Scientist: The target is an ANTAR domain-containing protein from Mycobacteriales: MTRRDEQFRSALASRDIIGQAKGMIMERFDVDALHALQMLPAQSQNRNTPVAALAAELVETRRTPRKP

The starting antibody Fv, numbered sequentially along each chain, is: VH: EVQLVESGGGLVQPGGSLRLSCAASGFTYSSPAAHWVRQAPGKGLEWVAYINDYGDRTDYADSVKGRFTISADTSKNTAYLQMNSLRAEDTAVYYCSRKDDSSLFPFLFHYWGQGTLVTVSS VL: DIQMTQSPSSLSASVGDRVTITCRASQAIHFGLAWYQQKPGKAPKLLIYAANTLQSGVPSRFSGSGSGTDFTLTISSLQPEDFATYYCQSLFRPPTFGQGTKVEIK

Colleague: All the structures and binding outcomes here are computed predictions, with nothing measured in a lab.

Scientist: What does heavy-chain D56S, in CDR-H2, do?

Colleague: The modelled interface improves, and the change is kept. Neither aspartate nor serine steadily touches the target, and light-chain Phe31 loses its contact with target Arg47. A negative charge is removed, but the contacts don't explain the gain.

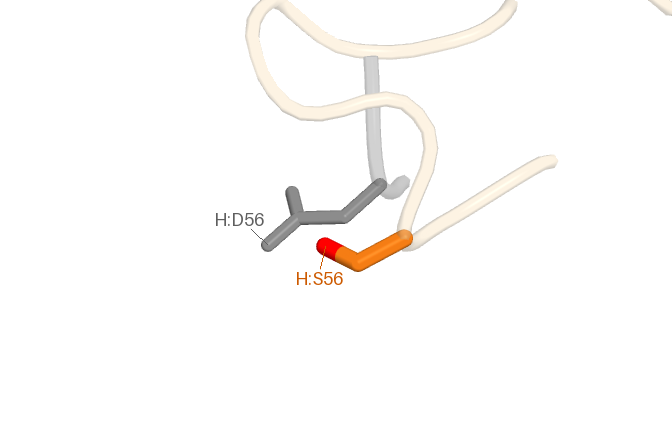
Heavy-chain D56S, with the old side chain gray and the new one orange; target residues, blue in close-ups, are too distant to appear here. Throughout, dashed lines are the polar contacts of just the one model drawn; some don't hold up in repeat predictions, and the text doesn't count them.

Scientist: What about heavy-chain F105E with light-chain A28T, F31N and F92Y?

Colleague: The predicted effect is strongly negative. Heavy-chain Phe105 in CDR-H3 and light-chain Phe31 and Phe92, in CDR-L1 and CDR-L3, all gather around target Phe29. The variant has no reliable placement, so its contacts are unknown. Charged and polar groups probably suit that hydrophobic cluster poorly, though no single change can be blamed.

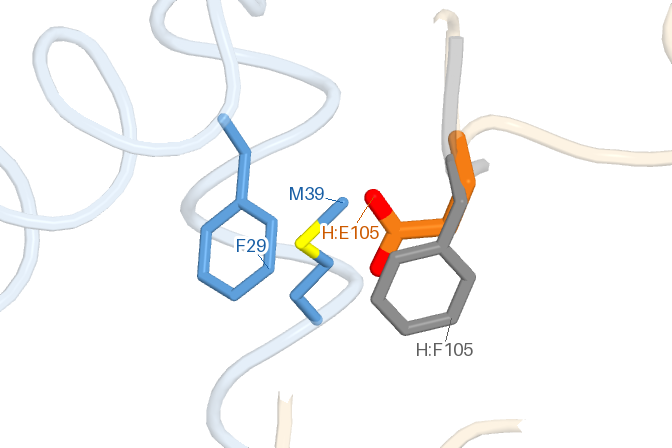
Heavy-chain F105E, overlaid on the earlier pose, with target Phe29 and Met39.

Scientist: And heavy-chain F105L with light-chain N52S, F92I and R93H?

Colleague: The modelled interface deteriorates sharply, leaving the binding geometry uncertain. Two rings that meet target Phe29 become smaller aliphatic groups. Light-chain Asn52, which hydrogen-bonds to target Asn46, is also replaced, as is light-chain Arg93, which lies against target Asp30. Poorer packing is plausible, but these effects can't be separated.

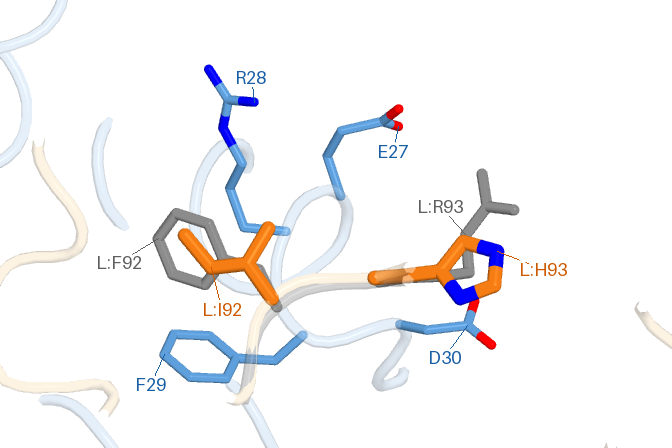
Light-chain F92I and R93H, overlaid on the earlier pose, with target Glu27, Arg28, Phe29 and Asp30.

Scientist: How does light-chain L91F, in CDR-L3, fare?

Colleague: It is predicted to impair binding severely. The leucine rests against target Phe29, whereas the phenylalanine variant can't be placed with confidence. Both side chains are hydrophobic, so the ring's bulk or shape is the likelier problem.

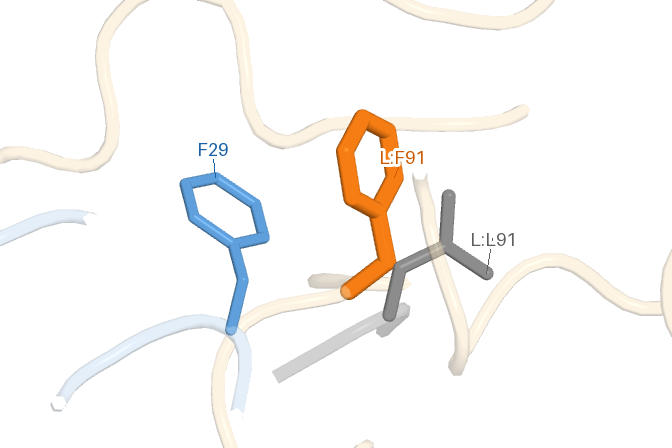
Light-chain L91F with target Phe29.

Scientist: What happens with light-chain A28N, in CDR-L1?

Colleague: The predicted effect is negative. Alanine only grazes target Thr61, and asparagine gives no dependable pose. A larger polar group may be awkward there, but such a faint contact explains little.

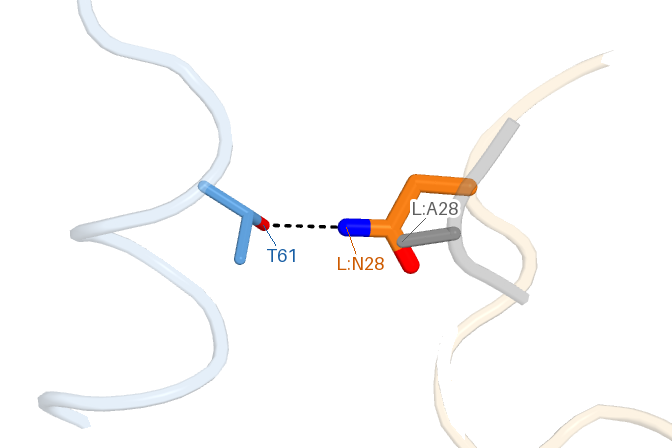
Light-chain A28N with target Thr61.

Scientist: Suppose a step combines heavy-chain F105D and P106R with light-chain F31P and L91F?

Colleague: The modelled interface deteriorates greatly, and no clear arrangement emerges. In the best design so far, heavy-chain Pro106 touches target Val31, and the other three residues touch target Phe29. Adding charges and reshaping loops could disrupt this nonpolar patch, although light-chain L91F is already very damaging alone.

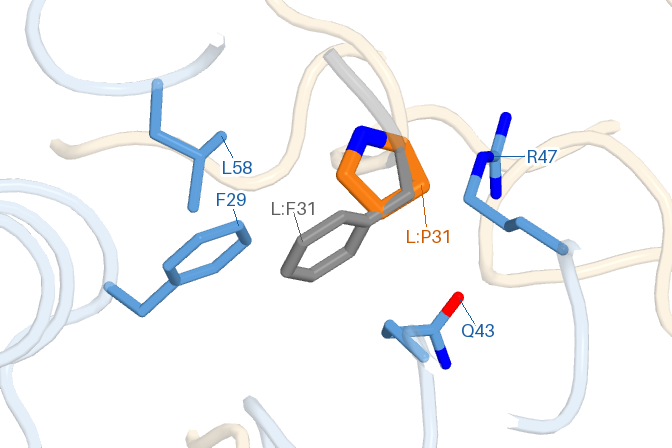
Light-chain F31P, overlaid on the earlier pose, with target Phe29, Gln43, Arg47 and Leu58.

Scientist: What does heavy-chain F105W do by itself?

Colleague: It has a large negative predicted effect. Phenylalanine fits against target Phe29 and Met39, both on helices, while tryptophan leaves the antibody's position unresolved. Aromatic character is evidently not enough, perhaps because the double ring doesn't fit the space.

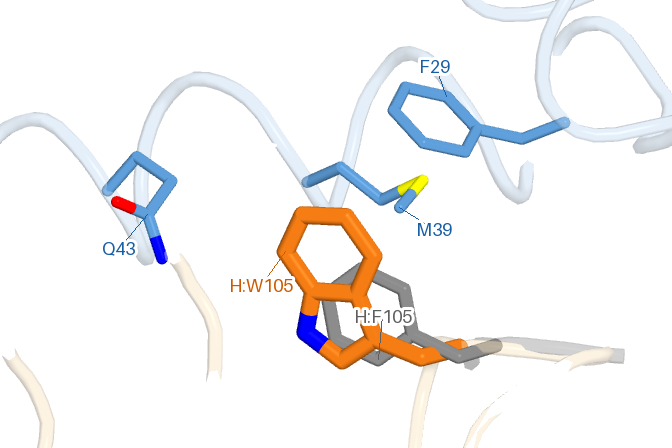
Heavy-chain F105W with target Phe29, Met39 and Gln43.

Scientist: And heavy-chain F105L alone?

Colleague: That too is predicted to impair binding greatly, with no trustworthy pose to inspect. Leucine stays hydrophobic but lacks the flat face that phenylalanine offers target Phe29 and Met39. Since larger and smaller replacements both fail, the site seems to need phenylalanine's particular shape.

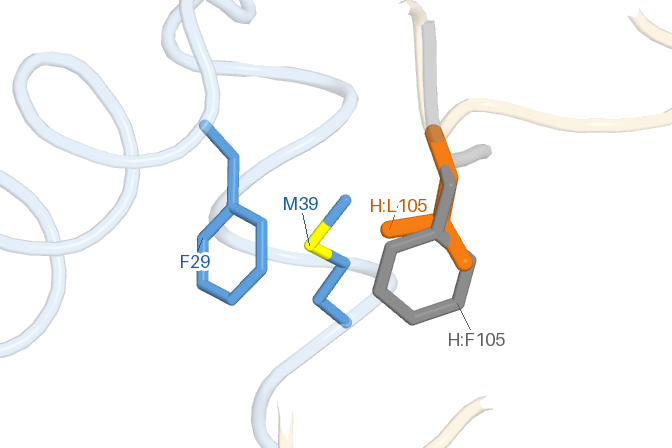
Heavy-chain F105L, overlaid on the earlier pose, with target Phe29 and Met39.

Scientist: How about light-chain F31L?

Colleague: The modelled interface deteriorates badly. This CDR-L1 ring lies against target Phe29 and Gln43, and the leucine variant's contacts can't be assigned. Leucine may lack the reach or flat surface to span those two residues.

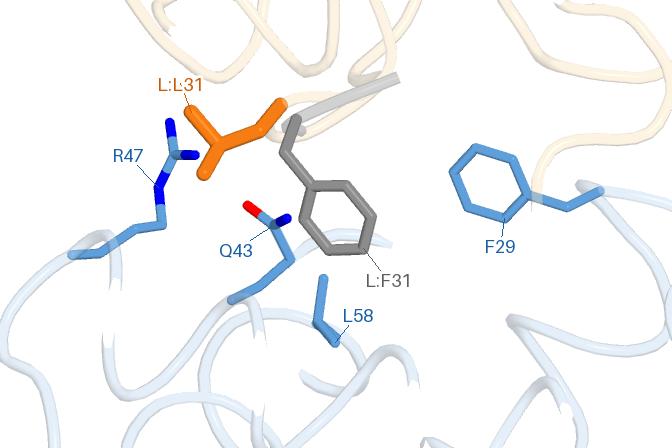
Light-chain F31L, overlaid on the earlier pose, with target Phe29, Gln43, Arg47 and Leu58.

Scientist: What comes of heavy-chain Y54D and R57P with light-chain F31E and G32P?

Colleague: Together they are predicted to impair binding severely, and the complex has no settled geometry. Heavy-chain Tyr54 has no steady contact, but heavy-chain Arg57 forms a salt bridge with target Asp30 that proline cannot make. The light chain gives up its Phe31 ring and the flexibility of Gly32, both beside target Phe29. Any of these could contribute. The best design so far still carries only heavy-chain D56S.

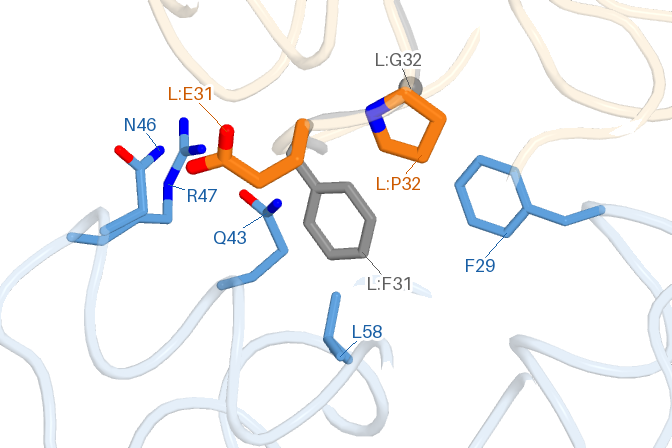
Light-chain F31E and G32P, overlaid on the earlier pose, with target Phe29, Gln43, Asn46, Arg47 and Leu58.

Scientist: What about light-chain G32F?

Colleague: It is predicted to improve binding and is carried forward. Glycine only brushes target Phe29, while the new ring contacts both Phe29 and Leu58, probably filling unused hydrophobic space.

Other contacts rearrange. Heavy-chain Tyr50 now touches and hydrogen-bonds to target Asp30, and heavy-chain Leu104 gains a backbone hydrogen bond to target His35. Heavy-chain Phe105 and light-chain Phe31 lose contact with target Phe29, as does heavy-chain Phe107 with target Asp30. The benefit may therefore come from the wider adjustment as well as the ring.

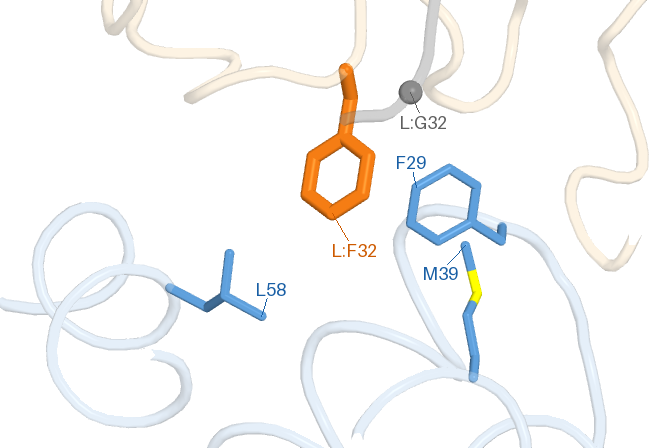
Light-chain G32F with target Phe29, Met39 and Leu58.

Scientist: And heavy-chain T28I, R57K and D101P with light-chain R93K?

Colleague: The modelled interface improves, so all four join the best design so far. Heavy-chain Lys57 keeps arginine's salt bridge to target Asp30 and also nestles against it. Light-chain Lys93 retains its Asp30 contact and the backbone-to-backbone hydrogen bond with target Arg28. It loses a hydrogen bond to the backbone of target Glu27 but gains its own salt bridge to Asp30.

Meanwhile, heavy-chain Asp59 comes near that same negative charge, and light-chain Ala28 leaves target Thr61. The added salt bridge is a plausible reason for the gain, but it isn't isolated. Heavy-chain positions 28 and 101 make no steady contact before or after, yet could affect loop shape.

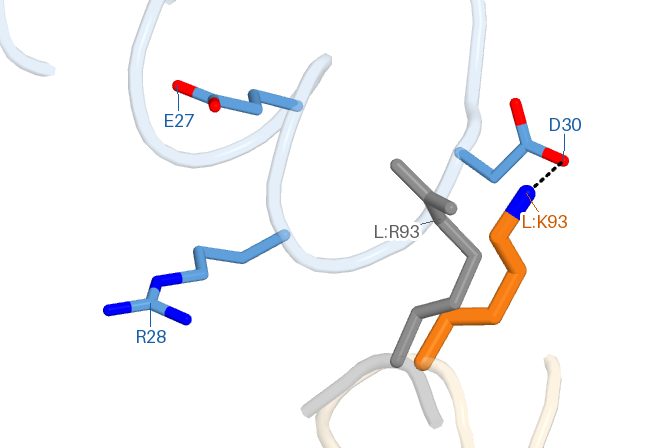
Light-chain R93K with target Glu27, Arg28 and Asp30.

Scientist: How does a step with heavy-chain Y50N and F107Y plus light-chain F31L and F92M turn out?

Colleague: Its predicted effect is strongly negative, with no reliable placement. Beforehand, heavy-chain Tyr50 hydrogen-bonds to target Asp30, heavy-chain Phe107 and light-chain Phe92 meet target Phe29, and light-chain Phe31 lies along target Gln43, Arg47 and Leu54. Light-chain F31L is a suspect, given its effect alone on an earlier design, but all four changes alter contacting aromatic residues.

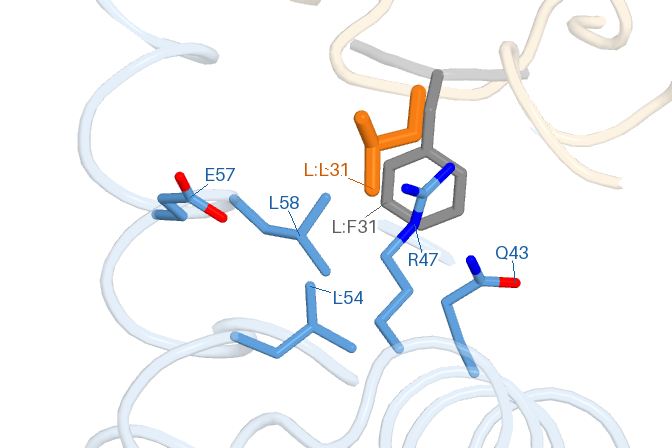
Light-chain F31L with target Gln43, Arg47, Leu54, Glu57 and Leu58.

Scientist: What does light-chain F32G do?

Colleague: The modelled interface deteriorates, so phenylalanine stays. Glycine loses target Leu58 and scarcely reaches target Phe29. The pose shifts, and although some earlier contacts return, the hydrogen bonds from heavy-chain Tyr50 to target Asp30 and heavy-chain Leu104 to target His35 disappear. This reversal suggests that the light-chain ring also helps seat the heavy chain.

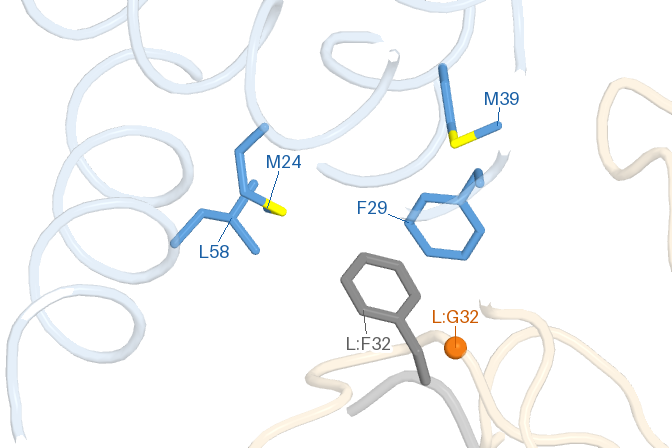
Light-chain F32G with target Met24, Phe29, Met39 and Leu58.

Scientist: What about heavy-chain L104V, in CDR-H3?

Colleague: It is predicted to impair binding greatly. Valine keeps the backbone hydrogen bond to target His35 and the contact with target Met39, but loses target Gln38. Neighbouring heavy-chain Phe105 also loses Met39. The shorter side chain, branched close to the backbone, probably covers this helix less well and disturbs its neighbour.

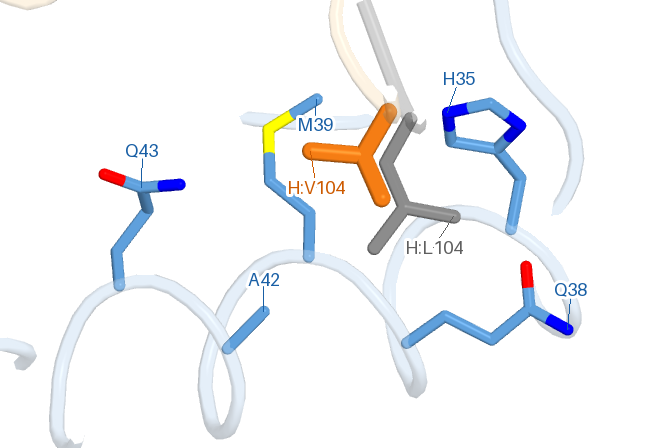
Heavy-chain L104V with target His35, Gln38, Met39, Ala42 and Gln43.

Scientist: And light-chain H30V, in CDR-L1?

Colleague: Predicted binding is essentially unchanged, and histidine stays. Histidine touches target Leu58 and hydrogen-bonds to its backbone, whereas valine rests against target Glu57 and Leu58 without that bond. Among other shifts, light-chain Asn52 gains a hydrogen bond to target Arg47, light-chain Gln27 loses one to target Arg28, and light-chain Phe32 leaves Leu58. The gains and losses may roughly cancel.

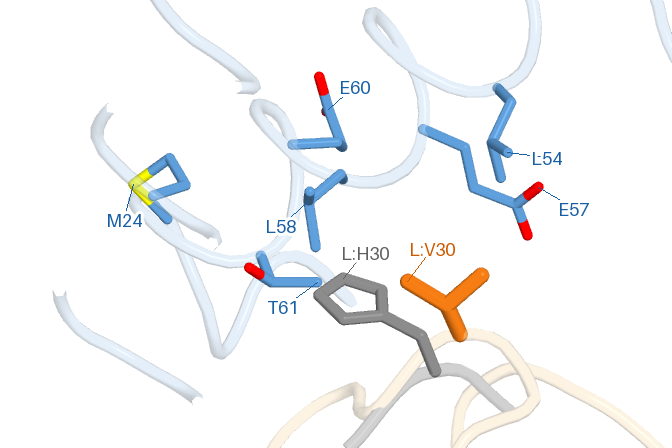
Light-chain H30V with nearby target residues, including Leu54, Glu57 and Leu58.

Scientist: Which design is best overall?

Colleague: The one with heavy-chain T28I, D56S, R57K and D101P and light-chain G32F and R93K. Its modelled interface improves greatly on the start, though confidence in that interface is moderate. Its sequence is: VH: EVQLVESGGGLVQPGGSLRLSCAASGFIYSSPAAHWVRQAPGKGLEWVAYINDYGSKTDYADSVKGRFTISADTSKNTAYLQMNSLRAEDTAVYYCSRKDPSSLFPFLFHYWGQGTLVTVSS VL: DIQMTQSPSSLSASVGDRVTITCRASQAIHFFLAWYQQKPGKAPKLLIYAANTLQSGVPSRFSGSGSGTDFTLTISSLQPEDFATYYCQSLFKPPTFGQGTKVEIK

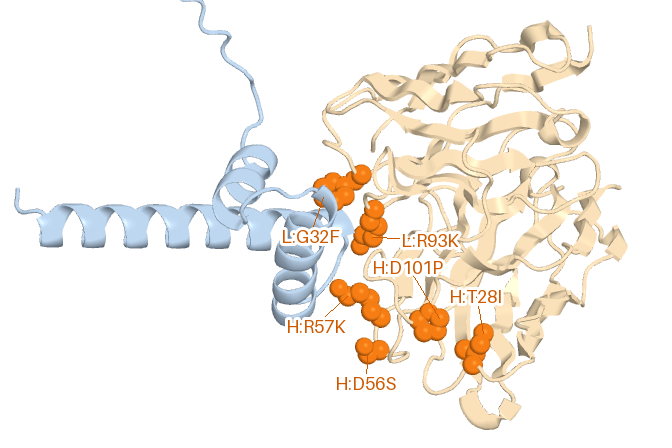
The whole final complex, with the target pale blue, the binder pale orange and side chains that differ from the start as orange spheres.

Scientist: So what does this target want from a binder?

Colleague: The predictions favor closely fitted hydrophobic groups around target Phe29, supplied by heavy-chain Pro106 and Phe107 and light-chain Phe32 and Phe92. Of these, only Phe32, which also reaches target Leu58, has support from single changes. Along the target's helices, they favor heavy-chain Leu104 against Gln38 and Met39, heavy-chain Phe105 against Met39 and Gln43, and light-chain Phe31 against Gln43, Arg47 and Leu54.

Target Asp30, in a loop, appears to suit a hydrogen bond from heavy-chain Tyr50 and positive charges at heavy-chain 57 and light-chain 93, though the lysines are supported only as part of a group. Light-chain 30 tolerates either histidine or valine.

The predictions disfavor leucine or tryptophan at heavy-chain 105, valine at heavy-chain 104 and, in the light chain, asparagine at 28, leucine at 31, glycine at 32 and phenylalanine at 91. Combinations that put charges into the hydrophobic patch also fare poorly. Even there, swapping one hydrophobic side chain for another is often costly, so size and shape appear to matter alongside hydrophobicity.